# Mutating a minibinder against Ribonuclease P protein component 4

A lone tyrosine is the only aromatic residue in this binding site on Ribonuclease P protein component 4. It lies on a mostly helical surface, where leucines, alanines and an isoleucine mix with lysines, arginines and glutamates. The binder is a helical protein of 79 residues.

Target sequence: MRYGIKRKKEKQGSIARERIEKLFIEAEKAFPKEPALSKRYVELARKISTRTNTAIPRSLKGKFCKKCNAFLVSGKNARARTRAGKIISTCLECGSIRVVPFVKEKKDKIRKAR

Starting binder sequence: EEIERKFEELLEKAKEEGNPEEVIEKFEKFFKKLKEENPELEEPIEELIDILEILEEEGEDPKEIIEIMELAFRAIIKQ

Modelled complex:
């Protein structure tokens, strides 16, 4: 048995990604009533990601604190702002700050070149 | 009230297990019975079962499984 087809089949048949996504859905649902549970769900999703070498989707990376595993809800336990082409996210649970720059210029070049 | 008391008894029994697979089975049997006795709770119970399925594959520590299921029960069933 070869490992050579795993990249395509893992992407198509990746149960891990589906479970990561479900855990984030459940974390969002749990946050109002049991914030501790939402944190546990984030922890589980990260365990799955590490165990299966499956990246957490970029759309979800802003929804949790990498330092303390808190599920982040803007206006409640997190603050998110955009400044100078960057997204600045602060976890109010532990004070961690996360800065994510935009690359808008690069995306436009790719489209126009075709 | 009565459901919460039965759940607390389940938690005590599950804490005596050192085997995550047997902990999972106890919760699974409990939720199946709870659904039969309380058809109006089918959707919340199915949500609990979904979480249990993930823990069956990823859970290594019976105490962590019990903690998560306790929190989930309170968040989803609540009173």
């Amino acid at each position: 048995m070869r490992y050579g087809i795993k990249r395509k089949k893992e992407k198509q048949g990746s149960i891990a990604r589906e479970r990561i996504e479900k855990l984030f859905i459940e974390a969002e649902k749990a946050f109002p009533k049991e914030p501790a549970l939402s944190k546990r769900y984030v922890e589980l999703a990260r365990k799955i990601s590490t165990r299966t070498n499956t990246a957490i989707p970029r759309s979800l990376k802003g929804k949790f604190c990498k330092k303390c595993n808190a599920f982040l809800v803007s206006g409640k336990n997190a603050r998110a702002r955009t400044r100078a082409g960057k997204i600045i996210s602060t976890c109010l649970e532990c004070g961690s700050i996360r800065v994510v720059p935009f690359v808008k210029e690069k995306k436009d070049k790719i489209r126009k070149a075709r | 009230e009565e459901i919460e008391r039965k759940f607390e008894e389940l938690l005590e029994k599950a804490k005596e297990e050192g085997n995550p697979e047997e902990v999972i089975e106890k919760f699974e049997k409990f939720f199946k019975k709870l659904k039969e006795e309380n058809p109006e709770l089918e959707e919340p119970i199915e949500e609990l079962i979904d979480i249990l399925e993930i823990l069956e594959e990823e859970g290594e520590d019976p105490k962590e499984i019990i903690e998560i299921m306790e929190l989930a029960f309170r968040a989803i069933i609540k009173q």

The binder meets the target with its third and fourth helices. Every structure and every effect on binding here comes from computational prediction, not from measurement. Each candidate carries one or two mutations in the binder and is compared with the parent, meaning the best design so far.

## Candidate 1: Ala75 to Phe

Ala75, on the binder's fourth helix, rests against Glu34 in a target loop. Relative to the parent, mutating it to Phe leaves the predicted association with the target essentially unchanged.

The ring keeps the Glu34 contact and also reaches the target's Lys29, Ala30 and Leu37. There is evidently room for an aromatic side chain, but the extra packing brings no clear gain. The starting design remains the parent.

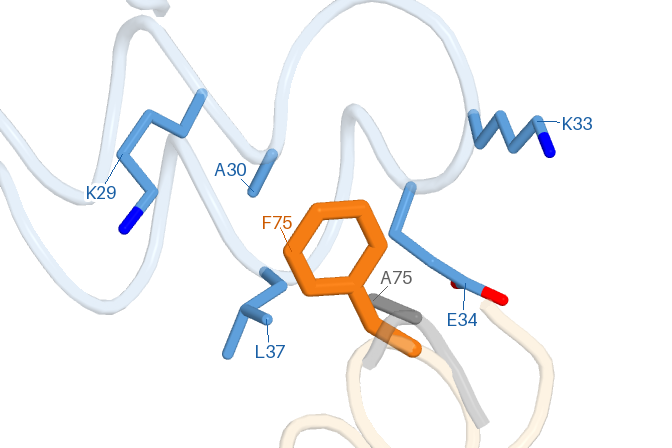
Ala75 to Phe, with the old side chain in gray, the new one in orange, and target residues Lys29, Ala30, Lys33, Glu34 and Leu37 in blue. The close-ups each come from a single predicted structure, whose polar contacts are dashed; the description keeps to bonds found in a majority of the models.

## Candidate 2: Glu47 to Trp and Leu71 to Ile

Glu47, on the third helix, forms a salt bridge with the target's Lys29 while lying against the like-charged Glu26. Leu71, on the fourth, packs against the target's Ala36 and Leu37. With Trp and Ile in their places, the computed verdict on binding is strongly unfavorable.

No reliable complex emerges, so there are no new contacts to inspect. Trp gives up the salt bridge and Ile reshapes a nonpolar contact, and either could be responsible. Neither is kept.

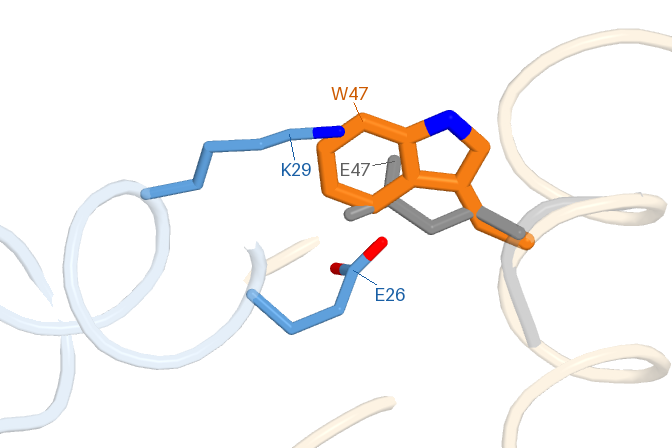
Glu47 to Trp, overlaid on the parent's pose near target Glu26 and Lys29.

## Candidate 3: Glu47 to Phe and Leu71 to Val

The same positions change, with Phe replacing the glutamate beside the target's Glu26 and Lys29, and Val replacing the leucine on Ala36 and Leu37. For binding to the target, this pair is predicted to be very harmful.

The binder's placement is again uncertain. A ring may be a poor match for two charged neighbors, and Val may be too short to stand in for Leu, but the effects cannot be separated. The parent stays.

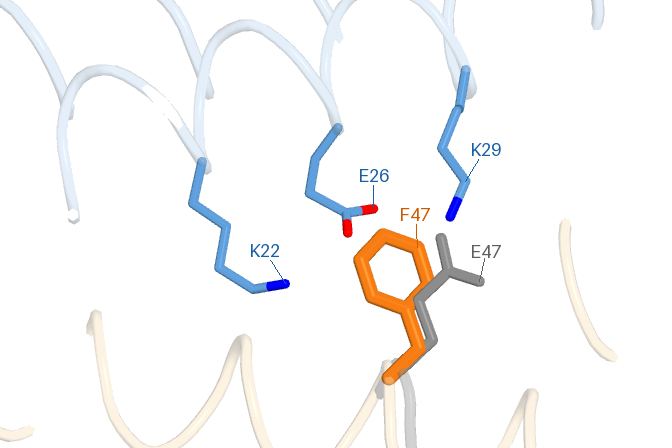
Glu47 to Phe, overlaid on the parent's pose near target Lys22, Glu26 and Lys29.

## Candidate 4: Leu55 to His and Leu71 to Phe

Leu55, on the third helix, touches the target's Leu44, while Leu71 covers Ala36 and Leu37. For the variant with His55 and Phe71, the expected strength of binding shrinks sharply.

The prediction settles on no convincing arrangement. His brings polarity to a leucine-to-leucine contact, and Phe asks for more room than Leu, so both are plausible causes. Both are discarded.

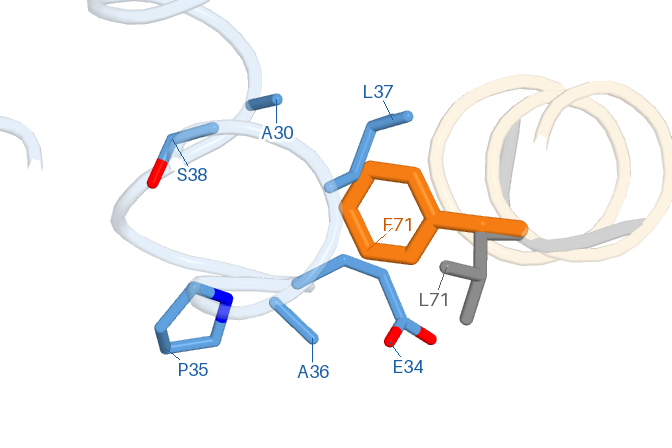
Leu71 to Phe, overlaid on the parent's pose near target Ala30, Glu34, Ala36 and Leu37.

## Candidate 5: Glu64 to Tyr and Ala75 to Tyr

Both positions lie on the fourth helix, where Glu64 only grazes the target's Lys47 and Ala75 touches Glu34. Relative to the parent, the two tyrosines strengthen the modelled association.

Tyr64 lies against the target's Arg40 and hydrogen bonds to Glu43. Tyr75 covers Lys29, Ala30, Glu34 and Leu37, as Phe did, and adds a hydrogen bond to the backbone of Lys29. Elsewhere, binder Ile54 reaches target Leu44, and binder Lys78 gains backbone hydrogen bonding with target Lys33.

A ring with a hydroxyl can both pack and hydrogen bond, which may suit these partly polar patches, though neither mutation is tested alone. This candidate becomes the parent.

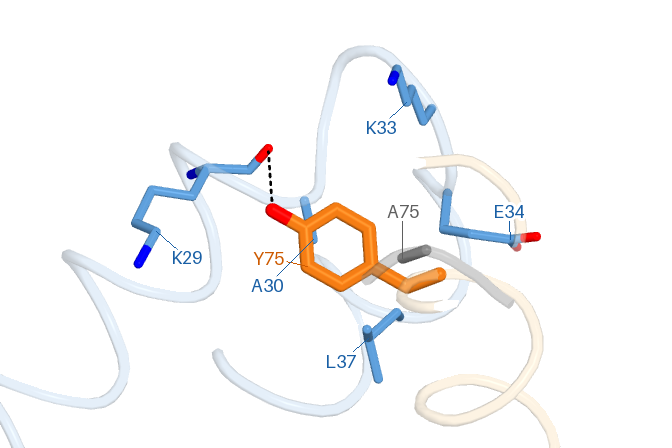
Ala75 to Tyr, with target Lys29, Ala30, Lys33, Glu34 and Leu37.

## Candidate 6: Leu71 to Ile

Leu71 still sits on the target's Ala36 and Leu37. For its replacement by Ile alone, the predicted verdict is unfavorable.

Ile71 keeps Leu37 but trades Ala36 for Glu34. Binder Glu58 picks up target Leu44, while Tyr75 loses its packing on Lys29 and Lys78 loses its hydrogen bonds to Lys33. Ile has the same volume as Leu but branches nearer the backbone, which may shift how this helix sits. Leu71 is retained.

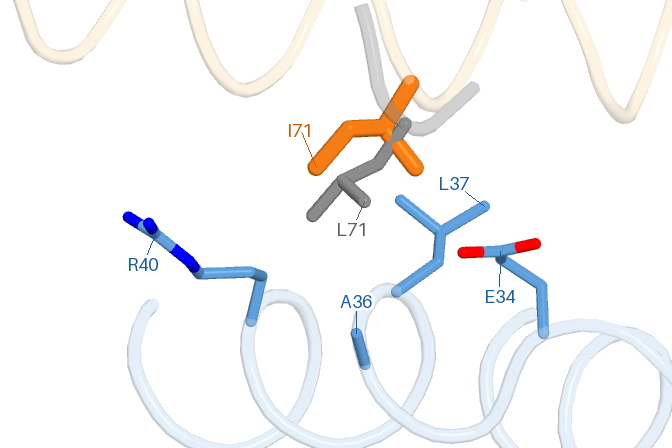
Leu71 to Ile, with target Glu34, Ala36, Leu37 and Arg40.

## Candidate 7: Glu58 to Lys

Glu58, on the third helix, packs against the target's Ile48 and Arg51, making a salt bridge and a backbone hydrogen bond with the arginine. Reversing its charge with Lys is computed to be very harmful to binding.

No trustworthy pose results. The likely reason is that an attraction to Arg51 turns into repulsion, with the target's Lys47 also close by. The parent is unchanged.

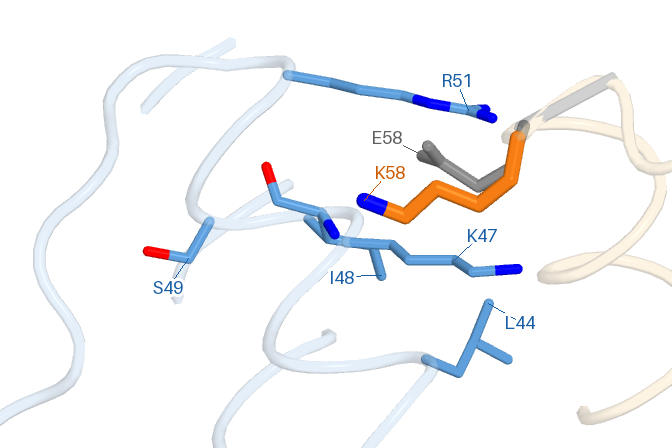
Glu58 to Lys, overlaid on the parent's pose near target Leu44, Lys47, Ile48 and Arg51.

## Candidate 8: Glu57 to Asp and Glu60 to Tyr

Glu57, on the third helix, lies against the target's Arg19. Glu60, in the loop that follows, forms a salt bridge with the target's Lys47. For the variant with Asp57 and Tyr60, predicted binding weakens greatly.

The complex is too uncertain to read contacts from. Asp keeps its charge whereas Tyr removes one, which makes position 60 the likelier cause, although this pair cannot prove it. The candidate is dropped.

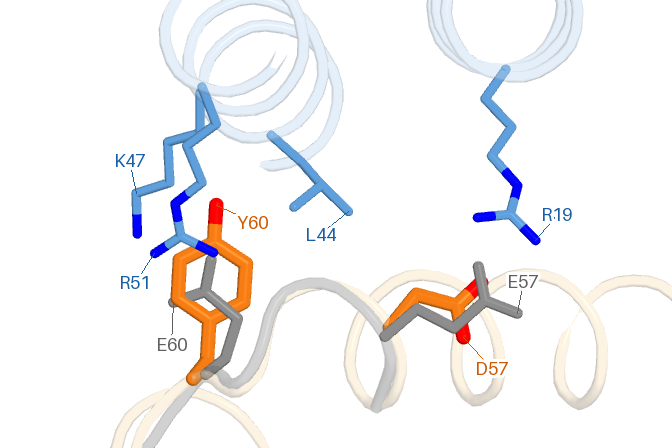
Glu60 to Tyr and Glu57 to Asp, overlaid on the parent's pose near target Arg19, Leu44, Lys47 and Arg51.

## Candidate 9: Tyr64 to Lys

Tyr64 packs against the target's Arg40 and hydrogen bonds to Glu43. Relative to the parent, Lys here makes little difference to the computed association.

Lys64 only brushes Arg40, and binder Lys78 loses a hydrogen bond to the backbone of target Lys33. The Tyr64 contacts seem dispensable, which suggests that Tyr75 supplies more of the gain in candidate 5. With no improvement, Tyr64 stays.

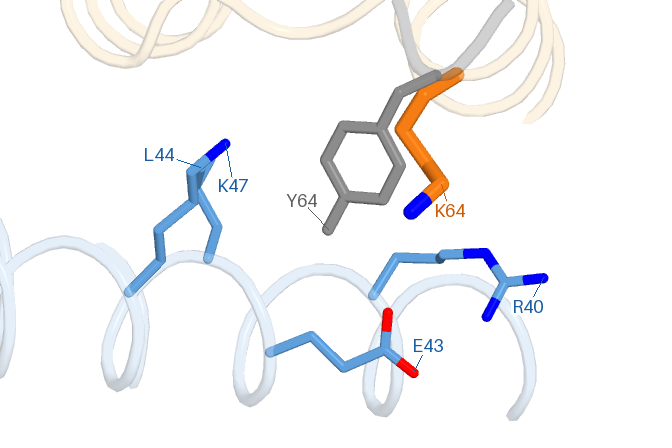
Tyr64 to Lys, with target Arg40, Glu43, Leu44 and Lys47.

## Candidate 10: Glu67 to Gln and Leu71 to Val

Glu67 forms a salt bridge with the target's Arg40, one helical turn from where Leu71 meets Ala36 and Leu37. For Gln67 together with Val71, the modelled verdict is strongly unfavorable.

The binder finds no well-defined position. Gln keeps the shape of Glu without its charge, and Val is both shorter than Leu and branched like Ile. Either could loosen the fourth helix's hold, and neither is carried forward.

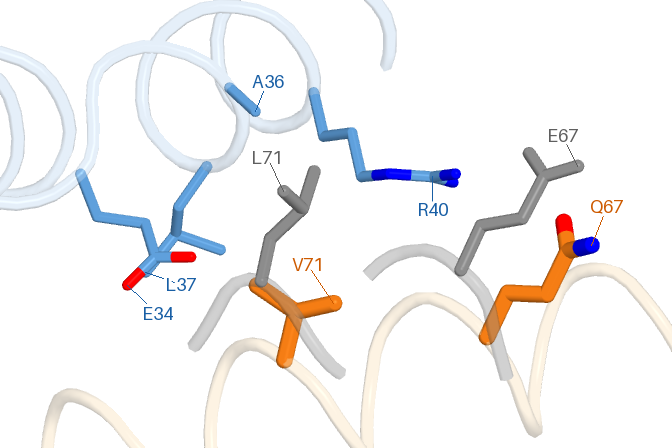
Leu71 to Val and Glu67 to Gln, with target Glu34, Ala36, Leu37 and Arg40.

## Candidate 11: Glu57 to Asp

In the parent, Glu57 touches the target's Arg19 without forming a salt bridge. Shortening it to Asp is predicted to benefit binding.

Asp57 keeps the packing and forms a salt bridge with Arg19, while binder Glu47 gains packing against target Glu26. The shorter, less flexible side chain may hold its carboxylate in a better place for the arginine. The result also points to Tyr60 as the problem in candidate 8. This design becomes the parent.

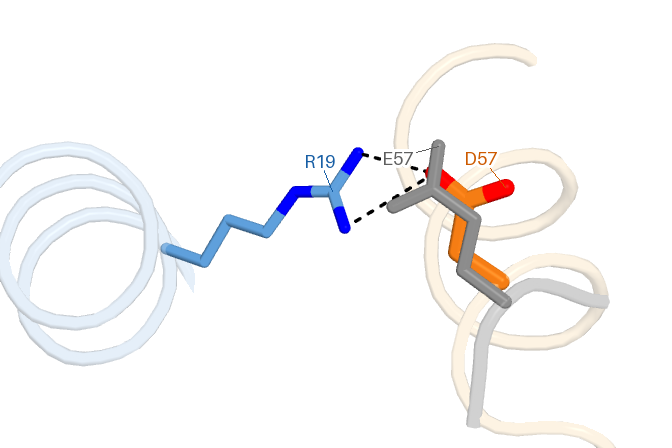
Glu57 to Asp, with target Arg19.

## Candidate 12: Glu43 to Arg and Ile51 to Asn

On the third helix, the binder's Glu43 has no lasting contact with the target, while Ile51 packs against the site's lone tyrosine, Tyr41. For the variant with Arg43 and Asn51, the expected strength of binding falls steeply.

No dependable complex is predicted. Asn probably makes a poor partner for the aromatic ring, though the charge reversal at position 43 may contribute. Both mutations are set aside.

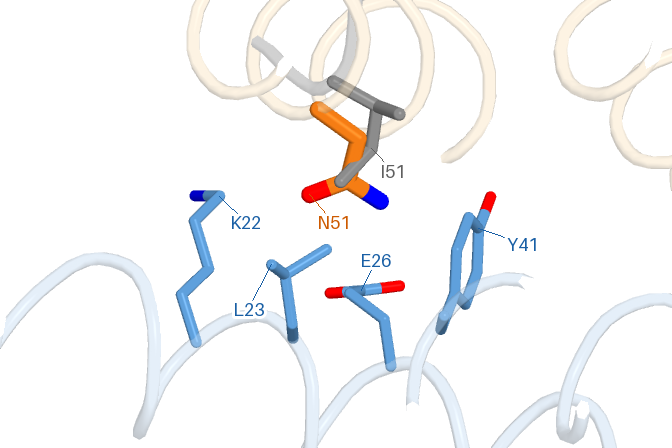
Ile51 to Asn, overlaid on the parent's pose near target Lys22, Leu23, Glu26 and Tyr41.

## Candidate 13: Asp50 to Glu and Leu55 to Gln

Asp50, on the third helix, packs against the target's Lys22 and forms a salt bridge with it. Leu55 rests on the target's Leu44. Relative to the parent, Glu50 with Gln55 greatly weakens the predicted association.

The docking is unresolved. Glu preserves the charge, so suspicion falls more on the polar Gln facing Leu44, in keeping with the His55 candidate. Length could matter at position 50 too, as it does at 57. The parent stands.

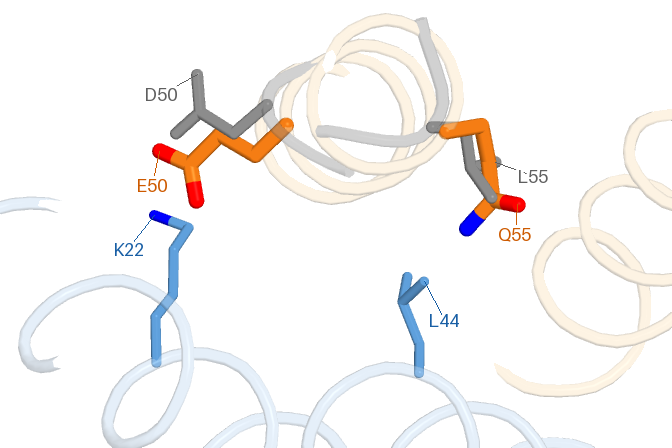
Asp50 to Glu and Leu55 to Gln, overlaid on the parent's pose near target Lys22 and Leu44.

## Candidate 14: Ile54 to Glu

Ile54, on the third helix, packs against the target's Arg19 and Leu44. With Glu in its place, the computed verdict is strongly unfavorable.

The model cannot place the binder with confidence. Although Arg19 offers an opposite charge, Glu would also sit among the target's Leu23, Leu44 and Ile48, where stripping water from a carboxylate is probably costly. Ile54 is kept.

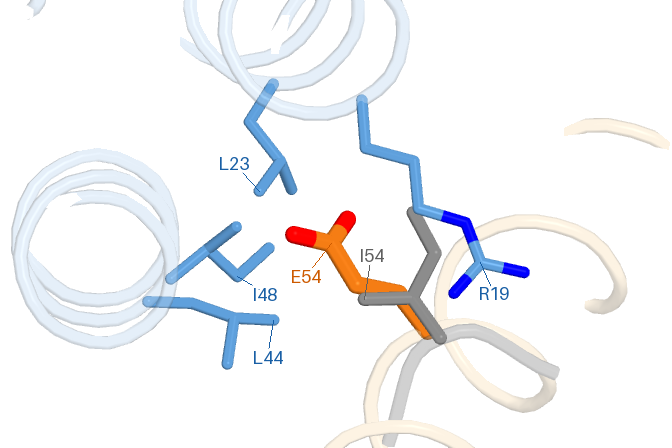
Ile54 to Glu, overlaid on the parent's pose near target Arg19, Leu23, Leu44 and Ile48.

## Candidate 15: Leu71 to Lys

Here the leucine on the target's Ala36 and Leu37 gives way to Lys. For binding to the target, this is expected to be very harmful.

No credible binding mode appears. Lys brings a charge to a nonpolar patch near the target's Arg40. Taken with the Ile result, this suggests that the position needs both the hydrophobicity and the shape of leucine, which remains in place.

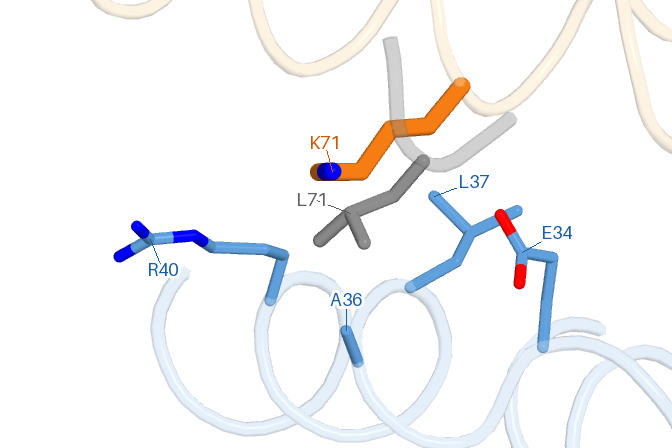
Leu71 to Lys, with target Glu34, Ala36, Leu37 and Arg40.

## Candidate 16: Asn38 to Ala and Glu47 to Arg

Asn38 sits in a binder loop with no persistent target contact. Glu47 lies against the target's like-charged Glu26. For the variant with Ala38 and Arg47, the predicted strength of binding grows.

Arg47 packs against Glu26 and Lys29 and forms a salt bridge with Glu26, at the price of a like charge near Lys29. Ala38 stays clear of the target. Elsewhere, binder Asp50 loses its packing on Lys22, and binder Arg74 loses its salt bridge with Glu34.

Turning repulsion from Glu26 into attraction is the likeliest explanation, though an indirect effect of Ala38 cannot be excluded. Both mutations are kept.

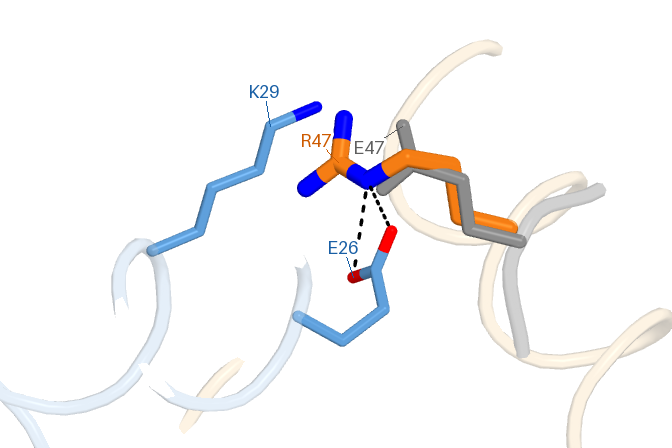
Glu47 to Arg, with target Glu26 and Lys29.

## The resulting design

Candidate 16 is the best design overall. It differs from the start by Asn38 to Ala, Glu47 to Arg, Glu57 to Asp, Glu64 to Tyr and Ala75 to Tyr. Its predicted binding is far better than the starting design's, and its interface is modelled with confidence.

Final binder sequence: EEIERKFEELLEKAKEEGNPEEVIEKFEKFFKKLKEEAPELEEPIERLIDILEILEDEGEDPKYIIEIMELAFRYIIKQ

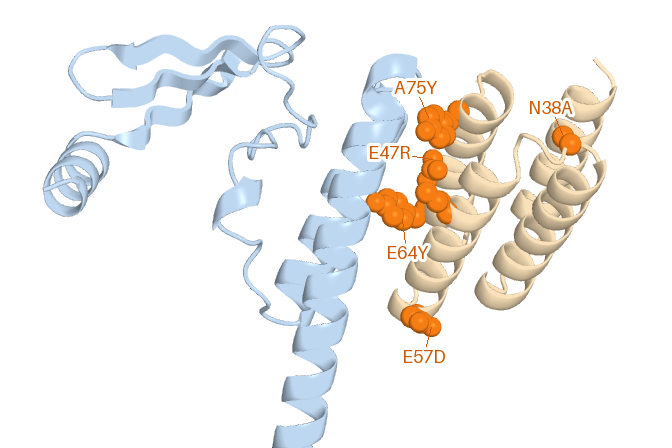
The whole final complex, with the target in pale blue, the binder in pale orange, and the side chains that differ from the start as orange spheres.

## What this target wants from a binder

The predictions favor nonpolar side chains through the middle of the interface. Binder Ile51 meets target Tyr41, Ile54 lies along Arg19, Leu55 meets Leu44, and Leu71 covers Ala36 and Leu37 with help from Ala72. Every candidate that puts a polar or charged residue at 51, 54, 55 or 71 fares far worse, although only 54 and 71 are tested alone. At 71, even Ile is a step down.

Around this core, the predictions favor charges matched to their neighbors. Binder Asp50, Asp57, Glu58, Glu60 and Glu67 pair with target Lys22, Arg19, Arg51, Lys47 and Arg40, respectively. The evidence is most direct at 57, where Asp outperforms Glu, and at 58, where Lys is very damaging. Position 47 appears to prefer Arg, facing the target's Glu26.

At position 75, the favored design has Tyr spread over target Lys29, Ala30, Glu34 and Leu37, with binder Lys78 nearby holding Lys33 and Glu34. Position 64 is more permissive, accepting Tyr or Lys about equally. The changes to avoid, on these predictions, are adding polarity to the core, reshaping Leu71, and removing or reversing the acidic charges that face the target's arginines and lysines at 58, 60 and probably 67.